Mutating a minibinder against a MerR family regulator

The target is a MerR family transcriptional regulator from Gammaproteobacteria.

Target sequence: MSEQRPPIEAIDVEEPEALTLYQVCSILELRTEVVCEWVAEGVVQPSGKRLGEWRFAPGQIVRARRARRLQRDLELNTESLPLVLDLLGELEQLRARLRLFEKRFLE

Starting binder sequence: SELDFIRWLYSLVAQGEDVADPEIIDEFKSLIQEFEILEFNPEAAEEALGEESEDEEAARRMEVLRKIVRAARIIRPAIERARANQ

Computed backbone of the complex, before any changes:
Amino acid sequence: MSEQRPPIEAIDVEEPEALTLYQVCSILELRTEVVCEWVAEGVVQPSGKRLGEWRFAPGQIVRARRARRLQRDLELNTESLPLVLDLLGELEQLRARLRLFEKRFLE
Amino acid sequence: SELDFIRWLYSLVAQGEDVADPEIIDEFKSLIQEFEILEFNPEAAEEALGEESEDEEAARRMEVLRKIVRAARIIRPAIERARANQ
């Protein structure tokens, strides 16, 4: 408790940043065809019906960053990325739940 | 930037025309034309899709995109092999 930093604001000001295809490509330094391939294979899932209408929520942007690291570091083919990303997400959830239970048990 | 993806697809057609499987190239060209209609020509898209719901239209666009990407995955290595043999 003692080393908590108070949040400046407890508001979700950062949420309106569902990004366009162009913005995702710019931020992640990816070519358009890479992101389109990822959408086609289910690596990321934007809302919207057309390329110009695609909007990537923050969770999908996090997932895209992970996909970029995995593809760069492990040379995984695009077809394998959804499975690996899903498994890593499940592991993180389980680890987070274990840490919460351990913290509550010791308090 | 949507146009960048379409330009990239047509560059693959040009590079792959004489080195990739001609049936795959022909299908790839047809898929690109369908994708362009679905993305940029709402009157032609309505005629092609008919009275499908918005969810069905989205599913059709994604299906065409998937086929395009998979065809490109075959065509790109054929181009690279042809270049390596020169």
């Amino acid at each position: 408790m003692s080393e908590q930093r108070p949040p400046i604001e407890a508001i979700d000001v950062e949420e309106p940043e569902a990004l366009t295809l162009y913005q995702v490509c710019s931020i992640l330094e990816l070519r358009t065809e890479v992101v389109c391939e990822w959408v086609a294979e289910g690596v990321v899932q934007p809302s919207g019906k057309r390329l110009g209408e695609w909007r990537f929520a923050p969770g999908q942007i996090v997932r895209a960053r992970r996909a970029r690291r995995l593809q760069r570091d492990l040379e995984l083919n695009t077809e394998s990325l959804p499975l690996v990303l899903d498994l890593l997400g499940e592991l993180e959830q389980l680890r987070a739940r274990l840490r919460l239970f351990e913290k509550r048990f010791l308090e | 930037s949507e146009l960048d993806f379409i330009r990239w697809l047509y560059s693959l057609v040009a590079q792959g025309e004489d080195v990739a499987d001609p049936e795959i190239i022909d299908e790839f060209k047809s898929l690109i034309q369908e994708f362009e209609i679905l993305e940029f020509n709402p009157e032609a898209a309505e005629e092609a899709l008919g009275e499908e719901s918005e969810d069905e239209e989205a599913a059709r666009r994604m299906e065409v995109l998937r086929k395009i990407v998979r065809a490109a995955r075959i065509i790109r290595p054929a181009i690279e092999r042809a270049r390596a043999n020169q």

Every structure and every change in binding described here is predicted and scored by computer, with nothing measured in the lab.

We begin with the binder mutations Glu39→Ser/Arg73→Ala, and predicted affinity falls. In the parent sequence, our best so far, Glu39 lies against the target's Arg50 and Leu51 and hydrogen bonds to the Leu51 backbone. Arg73, on the binder's fourth helix, forms salt bridges with the target's Glu37, Glu41 and Glu79. The short replacements probably cannot reach these partners, but the new design has no reliable docked position, and either mutation could be responsible.

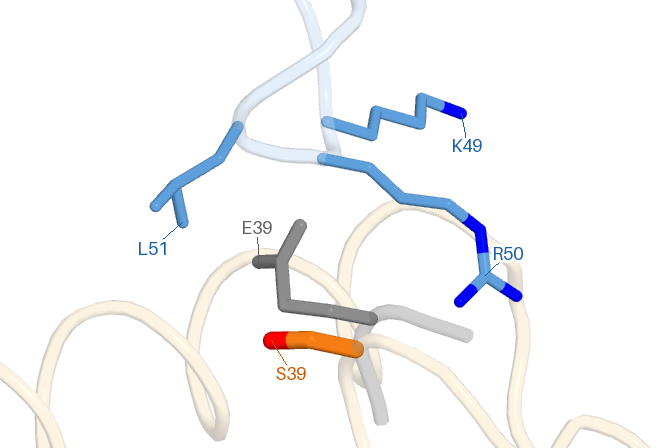
Glu39→Ser beside the target's Lys49, Arg50 and Leu51, with the old side chain gray, the new one orange and target residues blue. Each close-up shows one of several predicted models, with close polar atoms joined by dashes; the discussion ignores those that don't recur across predictions.

Glu2→Leu/Arg73→Lys is also inferior by the score, with no convincing placement on the target. The binder's Glu2 normally touches the target's Leu51 and Gly52 and hydrogen bonds to the Gly52 backbone, which a leucine side chain cannot do. Lysine keeps the charge at position 73, but its single amino group may serve three glutamates less well than arginine's broad guanidinium.

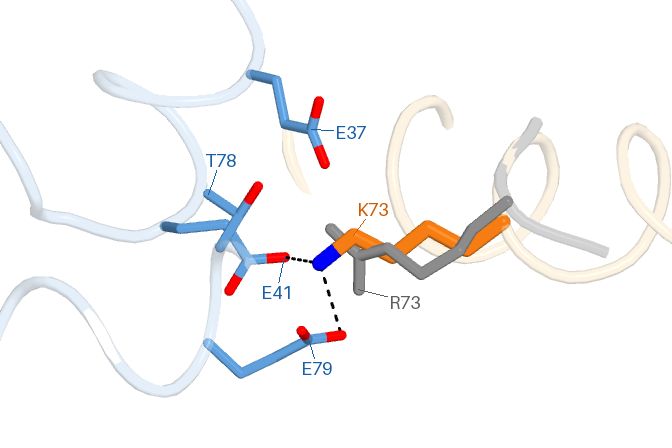
Arg73→Lys with the target's Glu37, Glu41, Thr78 and Glu79.

With Leu3→Glu/Phe5→Tyr, both in the binder's first helix, predicted affinity rises sharply. Position 3 has no consistent contact with the target before or after. Phe5 rests on the target's Glu33 and Cys36, and tyrosine keeps both while adding Thr32. A ring tipped with a hydroxyl plausibly suits this partly polar patch, although Glu3 could contribute indirectly. This becomes the parent sequence.

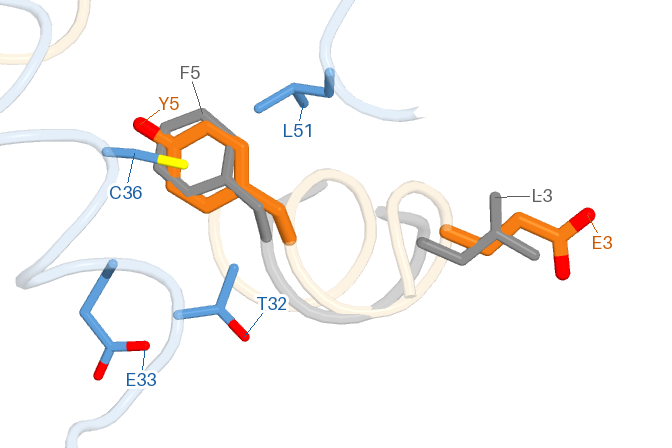
Phe5→Tyr and Leu3→Glu, with the target's Thr32, Glu33, Cys36 and Leu51.

Ser1→Thr/Leu38→Val leaves predicted affinity about level. At the binder's tip, serine only grazes the target's Tyr22, whereas threonine settles against Leu21, Tyr22 and Thr32. Binder position 38 skims the target's Arg50 with either side chain. Extra contact need not mean a better design, and we keep the parent.

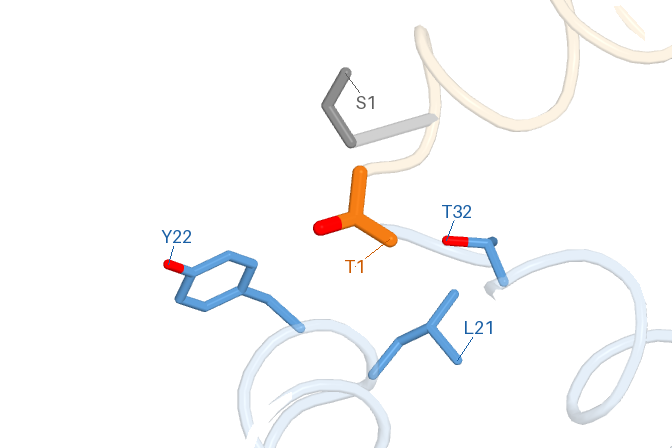
Ser1→Thr near the target's Leu21, Tyr22 and Thr32.

Next comes Tyr5→Phe/Trp8→Tyr, which lowers predicted affinity. Without its hydroxyl, binder residue 5 loses the target's Thr32, while residue 8 still lies on the target's Glu33. A new salt bridge from the binder's Arg76 to the target's Glu37 does not make up the difference. This fits a role for the Tyr5 hydroxyl, though two rings have changed at once.

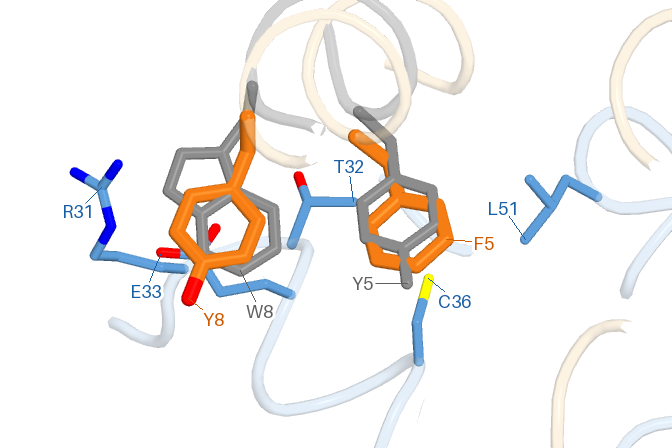
Tyr5→Phe and Trp8→Tyr, with the target's Arg31, Thr32, Glu33, Cys36 and Leu51.

Leu65→Asn/Arg76→Gln is far inferior by the score, and the binder no longer docks reliably. In the parent, Leu65 on the fourth helix sits against the target's Ala40 and Trp54, while Arg76 only brushes the target's Glu37. Putting a polar amide on that hydrophobic patch is the likelier problem, though it is not tested alone.

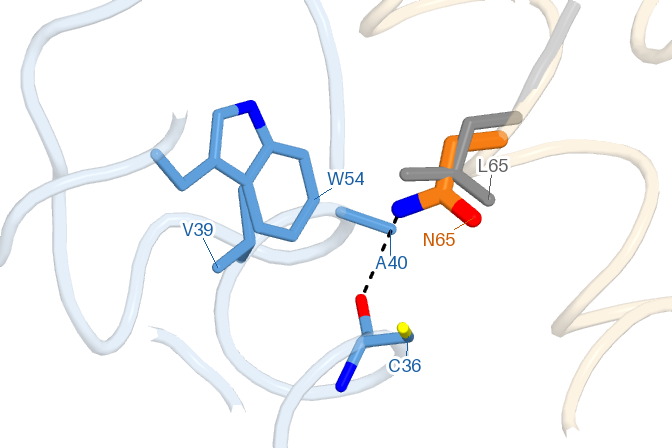
Leu65→Asn among the target's Cys36, Val39, Ala40 and Trp54.

For Leu38→Tyr/Arg66→Tyr, predicted affinity drops. Binder residue 38 remains at the fringe of the target's Arg50. Arg66 had donated a hydrogen bond to the backbone of the target's Ala40, and tyrosine makes only glancing contact with Ala40 and Glu41. The binder's Arg61 also slips off the target's Arg50. A stiff ring may be a poor substitute for arginine's flexible reach.

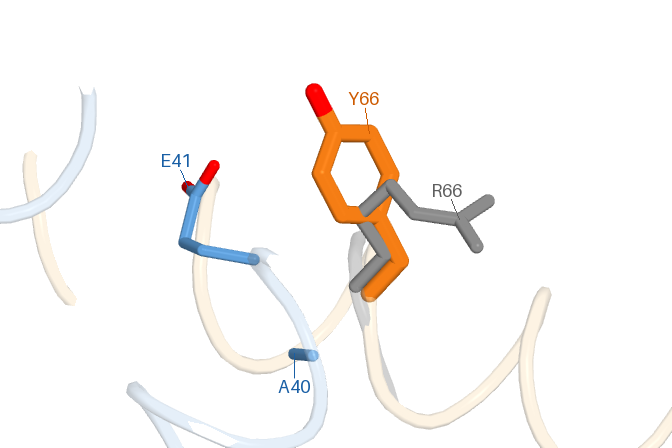
Arg66→Tyr beside the target's Ala40 and Glu41.

Arg61→Asn, on its own, brings a steep fall in predicted affinity. The binder's Arg61 lies against the target's Arg50, so we might expect that separating two positive charges would help. Instead, the docking becomes uncertain. Perhaps the long side chain supplies packing or local support that asparagine cannot.

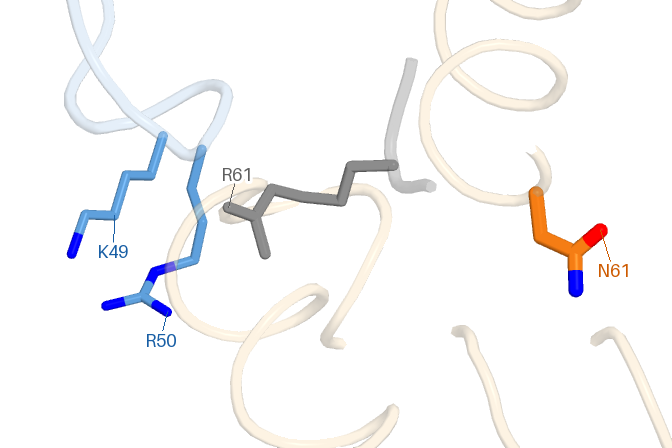
Arg61→Asn, overlaid on the parent's pose, with the target's Lys49 and Arg50.

Val69→Ile is much inferior by the score. Valine, on the binder's fourth helix, fits against the target's Glu37 and Ala40, and isoleucine retains only Glu37. The mutation adds a single carbon, so I would infer that there is very little spare room where these helices meet.

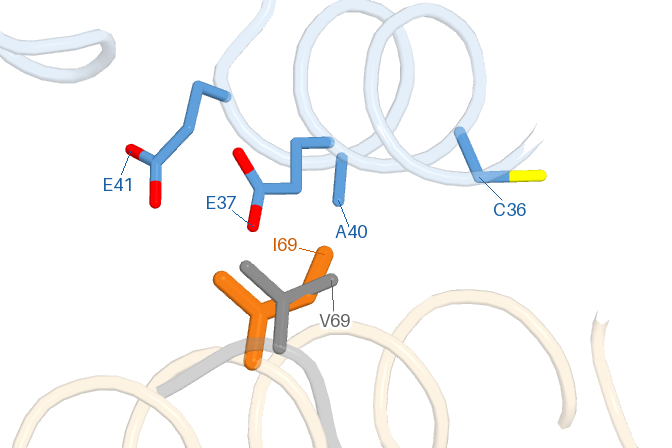
Val69→Ile facing the target's Cys36, Glu37, Ala40 and Glu41.

Tyr10→Arg raises predicted affinity. Neither side chain at this first-helix position keeps in contact with the target, and elsewhere the binder's Glu2 even loses its packing against the target's Gly52. The contacts do not explain the gain, which might come from the binder's own fold or overall charge. We carry Arg10 into the parent sequence.

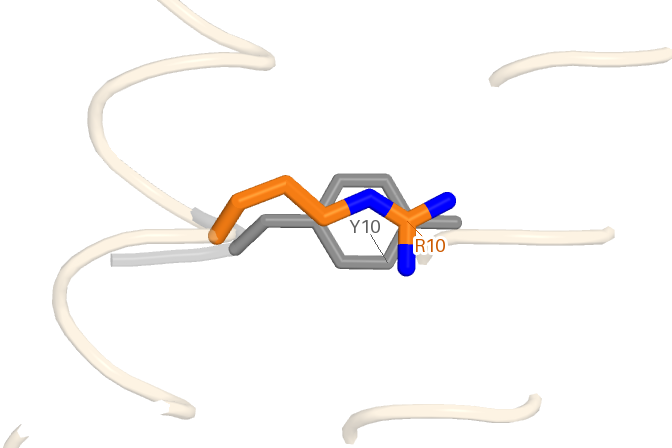
Tyr10→Arg, with no target residue near enough to be drawn.

Now we try Arg61→Phe, and predicted affinity falls a long way. The binder gives up arginine's contact with the target's Arg50, along with the like-charge pairing, and no dependable complex emerges. In this parent, swapping the charge for a hydrophobic ring is not enough.

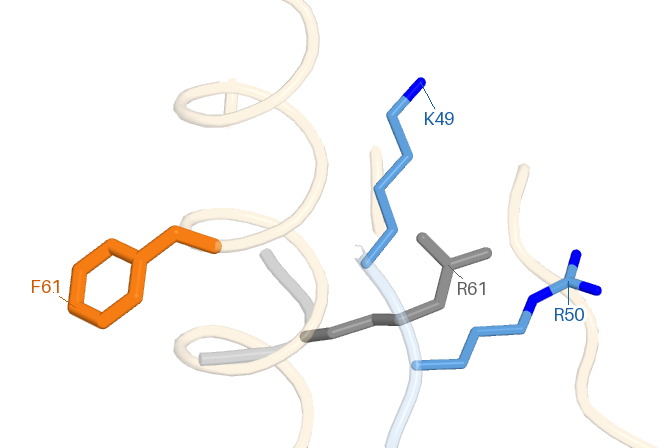
Arg61→Phe, overlaid on the parent's pose, with the target's Lys49 and Arg50.

Leu38→Trp/Glu39→Lys, in the binder's second helix, scores far below the parent and leaves the docking unresolved. Leu38 hardly meets the target's Arg50, but Glu39 lies along Arg50 and Leu51 and accepts a hydrogen bond from the Leu51 backbone. Lysine cannot accept that bond and brings positive charge to an already basic loop. Tryptophan's bulk may add to the trouble.

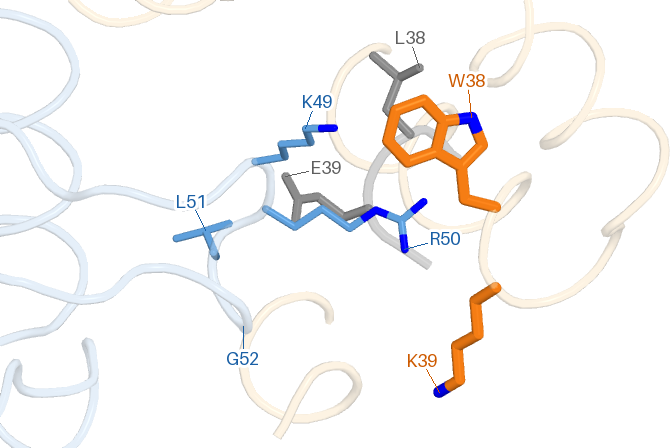
Glu39→Lys and Leu38→Trp, overlaid on the parent's pose, with the target's Lys49, Arg50, Leu51 and Gly52.

Ala58→Ser makes no appreciable difference to predicted affinity. The binder's alanine just reaches the target's Lys49, and serine has no lasting contact. That light touch seems to matter little, and the parent stays.

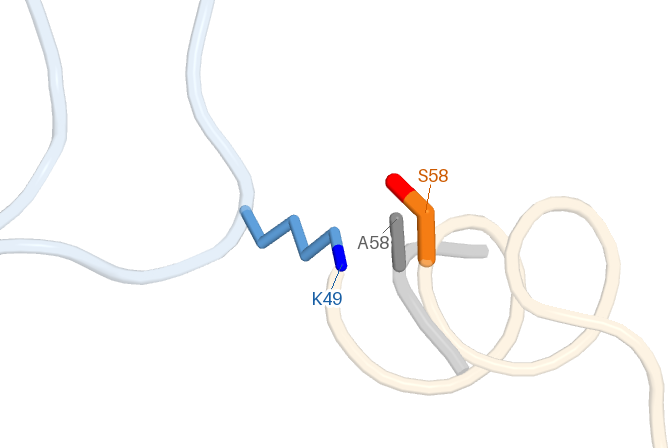
Ala58→Ser near the target's Lys49.

Asp4→His/Arg66→Tyr is inferior by the score. Binder position 4 only skirts the target's Thr32 either way. Arg66 rests on the target's Ala40 in this parent, and tyrosine again merely grazes Ala40 and Glu41. The binder's Glu2 regains its packing and hydrogen bond with the target's Gly52, without rescuing the design. Two losses with different partner mutations make Tyr66 the natural suspect.

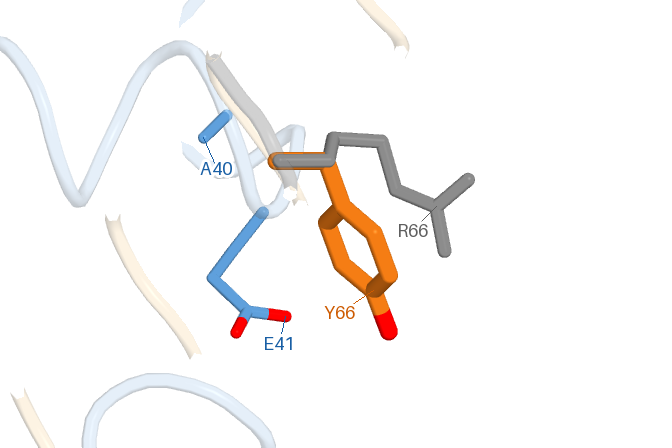
Arg66→Tyr with the target's Ala40 and Glu41.

With Trp8→Arg, predicted affinity declines. The binder's tryptophan lies on the target's Glu33. Arginine forms a salt bridge with that residue, but also comes close to the target's positive Arg31. The binder's Glu2 recovers its hydrogen bond to the target's Gly52 as well. Lost ring packing and the nearby repulsion apparently outweigh both gains.

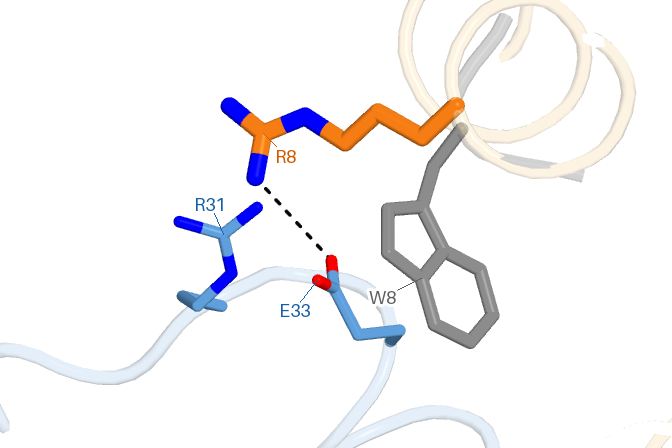
Trp8→Arg with the target's Arg31 and Glu33.

Ser1→Tyr/Arg61→Trp sends predicted affinity sharply down, and the binder's position cannot be trusted. Its Ser1 had only a slight contact with the target's Thr32, while Arg61 lay against the target's Arg50. Given the earlier substitutions at 61, I suspect the tryptophan, though we cannot exclude the tyrosine.

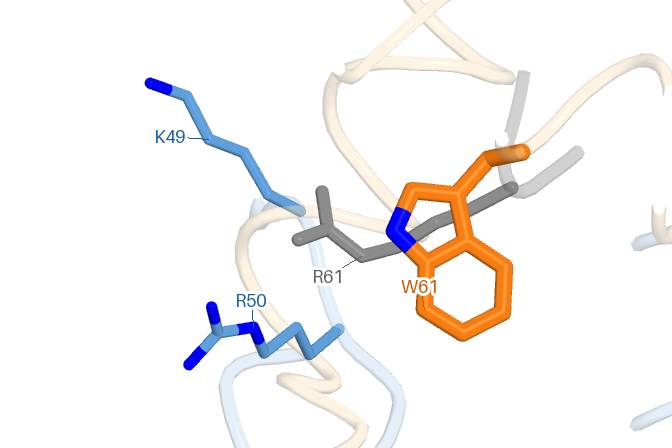
Arg61→Trp, overlaid on the parent's pose, with the target's Lys49 and Arg50.

Trp8→Tyr/Ala58→Ser scores about even with the parent, which we retain. The binder's Tyr8 preserves the packing on the target's Glu33, and Ser58 again lets go of the target's Lys49. Since Ser58 alone was neutral, either ring appears acceptable at position 8. That also points to Tyr5→Phe as the likelier cause of the earlier loss when both rings changed.

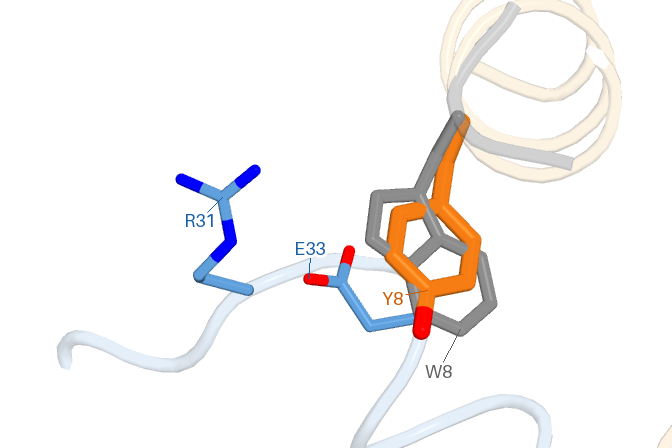
Trp8→Tyr with the target's Arg31 and Glu33.

Glu57→Leu/Arg61→Phe is superior by the score and becomes the parent sequence. Binder position 57 has no regular target contact as either residue. Phe61, however, now nestles against the target's Arg50, Leu51 and Trp54, where arginine met only Arg50, and the like-charge pairing is gone. Elsewhere, the binder's Glu2 packs against the target's Gly52, its Pro42 meets Arg50, and its Asp55 forms a salt bridge with Lys49.

Remember that Phe61 alone scored far worse in the same parent, so its effect depends on position 57, one helical turn away. Perhaps Glu57 pairs with Arg61 and is a poor neighbor once that charge is removed, while leucine can support the ring. That is an inference, and we have not seen Leu57 by itself.

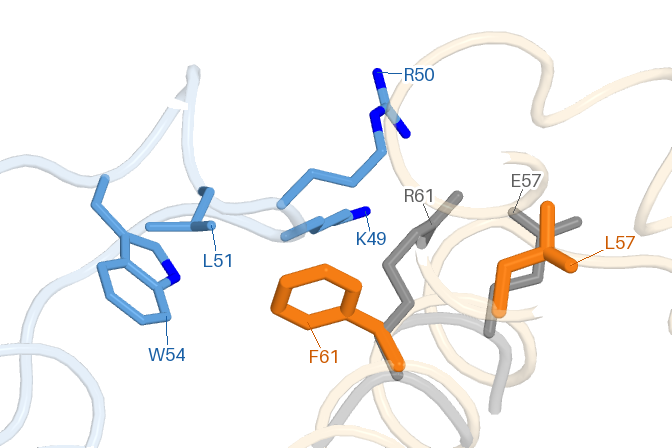
Arg61→Phe and Glu57→Leu, with the target's Lys49, Arg50, Leu51 and Trp54.

With Glu54→Leu/Arg73→Thr, predicted affinity falls steeply and no credible docking remains. In the parent, the binder's Glu54 lies against the target's Lys49 and forms a salt bridge with Arg50, while Arg73 bridges the target's Glu37, Glu41 and Glu79. The mutations remove complementary charges from two separate patches, and either loss could matter.

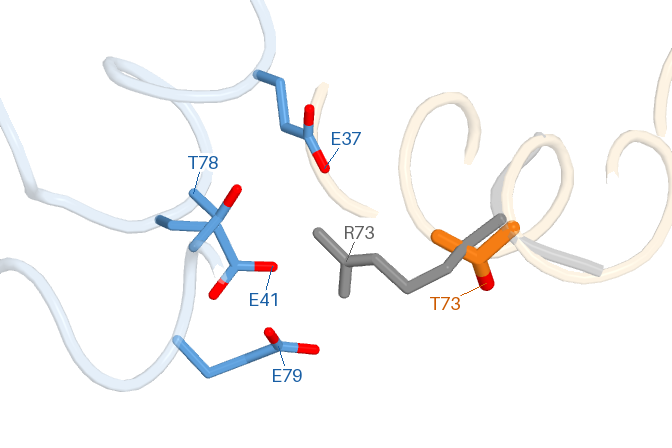
Arg73→Thr, overlaid on the parent's pose, with the target's Glu37, Glu41, Thr78 and Glu79.

The best design overall therefore carries Leu3→Glu/Phe5→Tyr/Tyr10→Arg/Glu57→Leu/Arg61→Phe. It is far superior to the start by the score, and its interface is predicted with confidence.

Final binder sequence: SEEDYIRWLRSLVAQGEDVADPEIIDEFKSLIQEFEILEFNPEAAEEALGEESEDELAARFMEVLRKIVRAARIIRPAIERARANQ

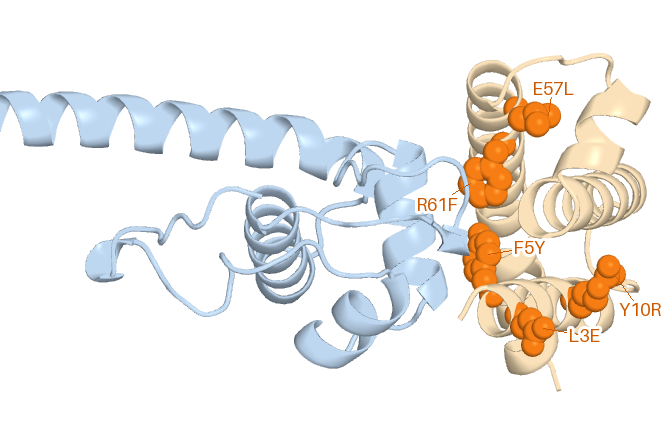
The whole final complex, with the target pale blue, the binder pale orange and the side chains that differ from the start as orange spheres.

So what do the predictions favor against this target? At the center, they favor closely fitted hydrophobic side chains: the binder's Leu65 on the target's Ala40 and Trp54, and Val69 on Glu37 and Ala40. The binder's Met62 and Phe35, never varied, cover the target's Val39 and Leu51. Phenylalanine at 61 extends this packing, but is favored only alongside Leu57. On the first helix, they favor tyrosine at 5, reaching the target's Thr32, and an aromatic ring at 8 over Glu33. Arg10 helps for reasons the contacts do not reveal.

Around that center, they favor matching the target's charges. The binder's Glu39, Glu54 and Asp55 face the basic loop bearing Lys49 and Arg50, and Arg73 meets the acidic cluster of Glu37, Glu41 and Glu79. Every design that replaces Glu39, Glu54 or Arg73 scores worse, although each carries a second mutation.

The clearest things to avoid in the binder are isoleucine at 69, arginine at 8, and replacing Arg61 while Glu57 remains. With less certainty, the predictions also argue against a polar residue at 65, tyrosine at 66 and a positive charge at 39.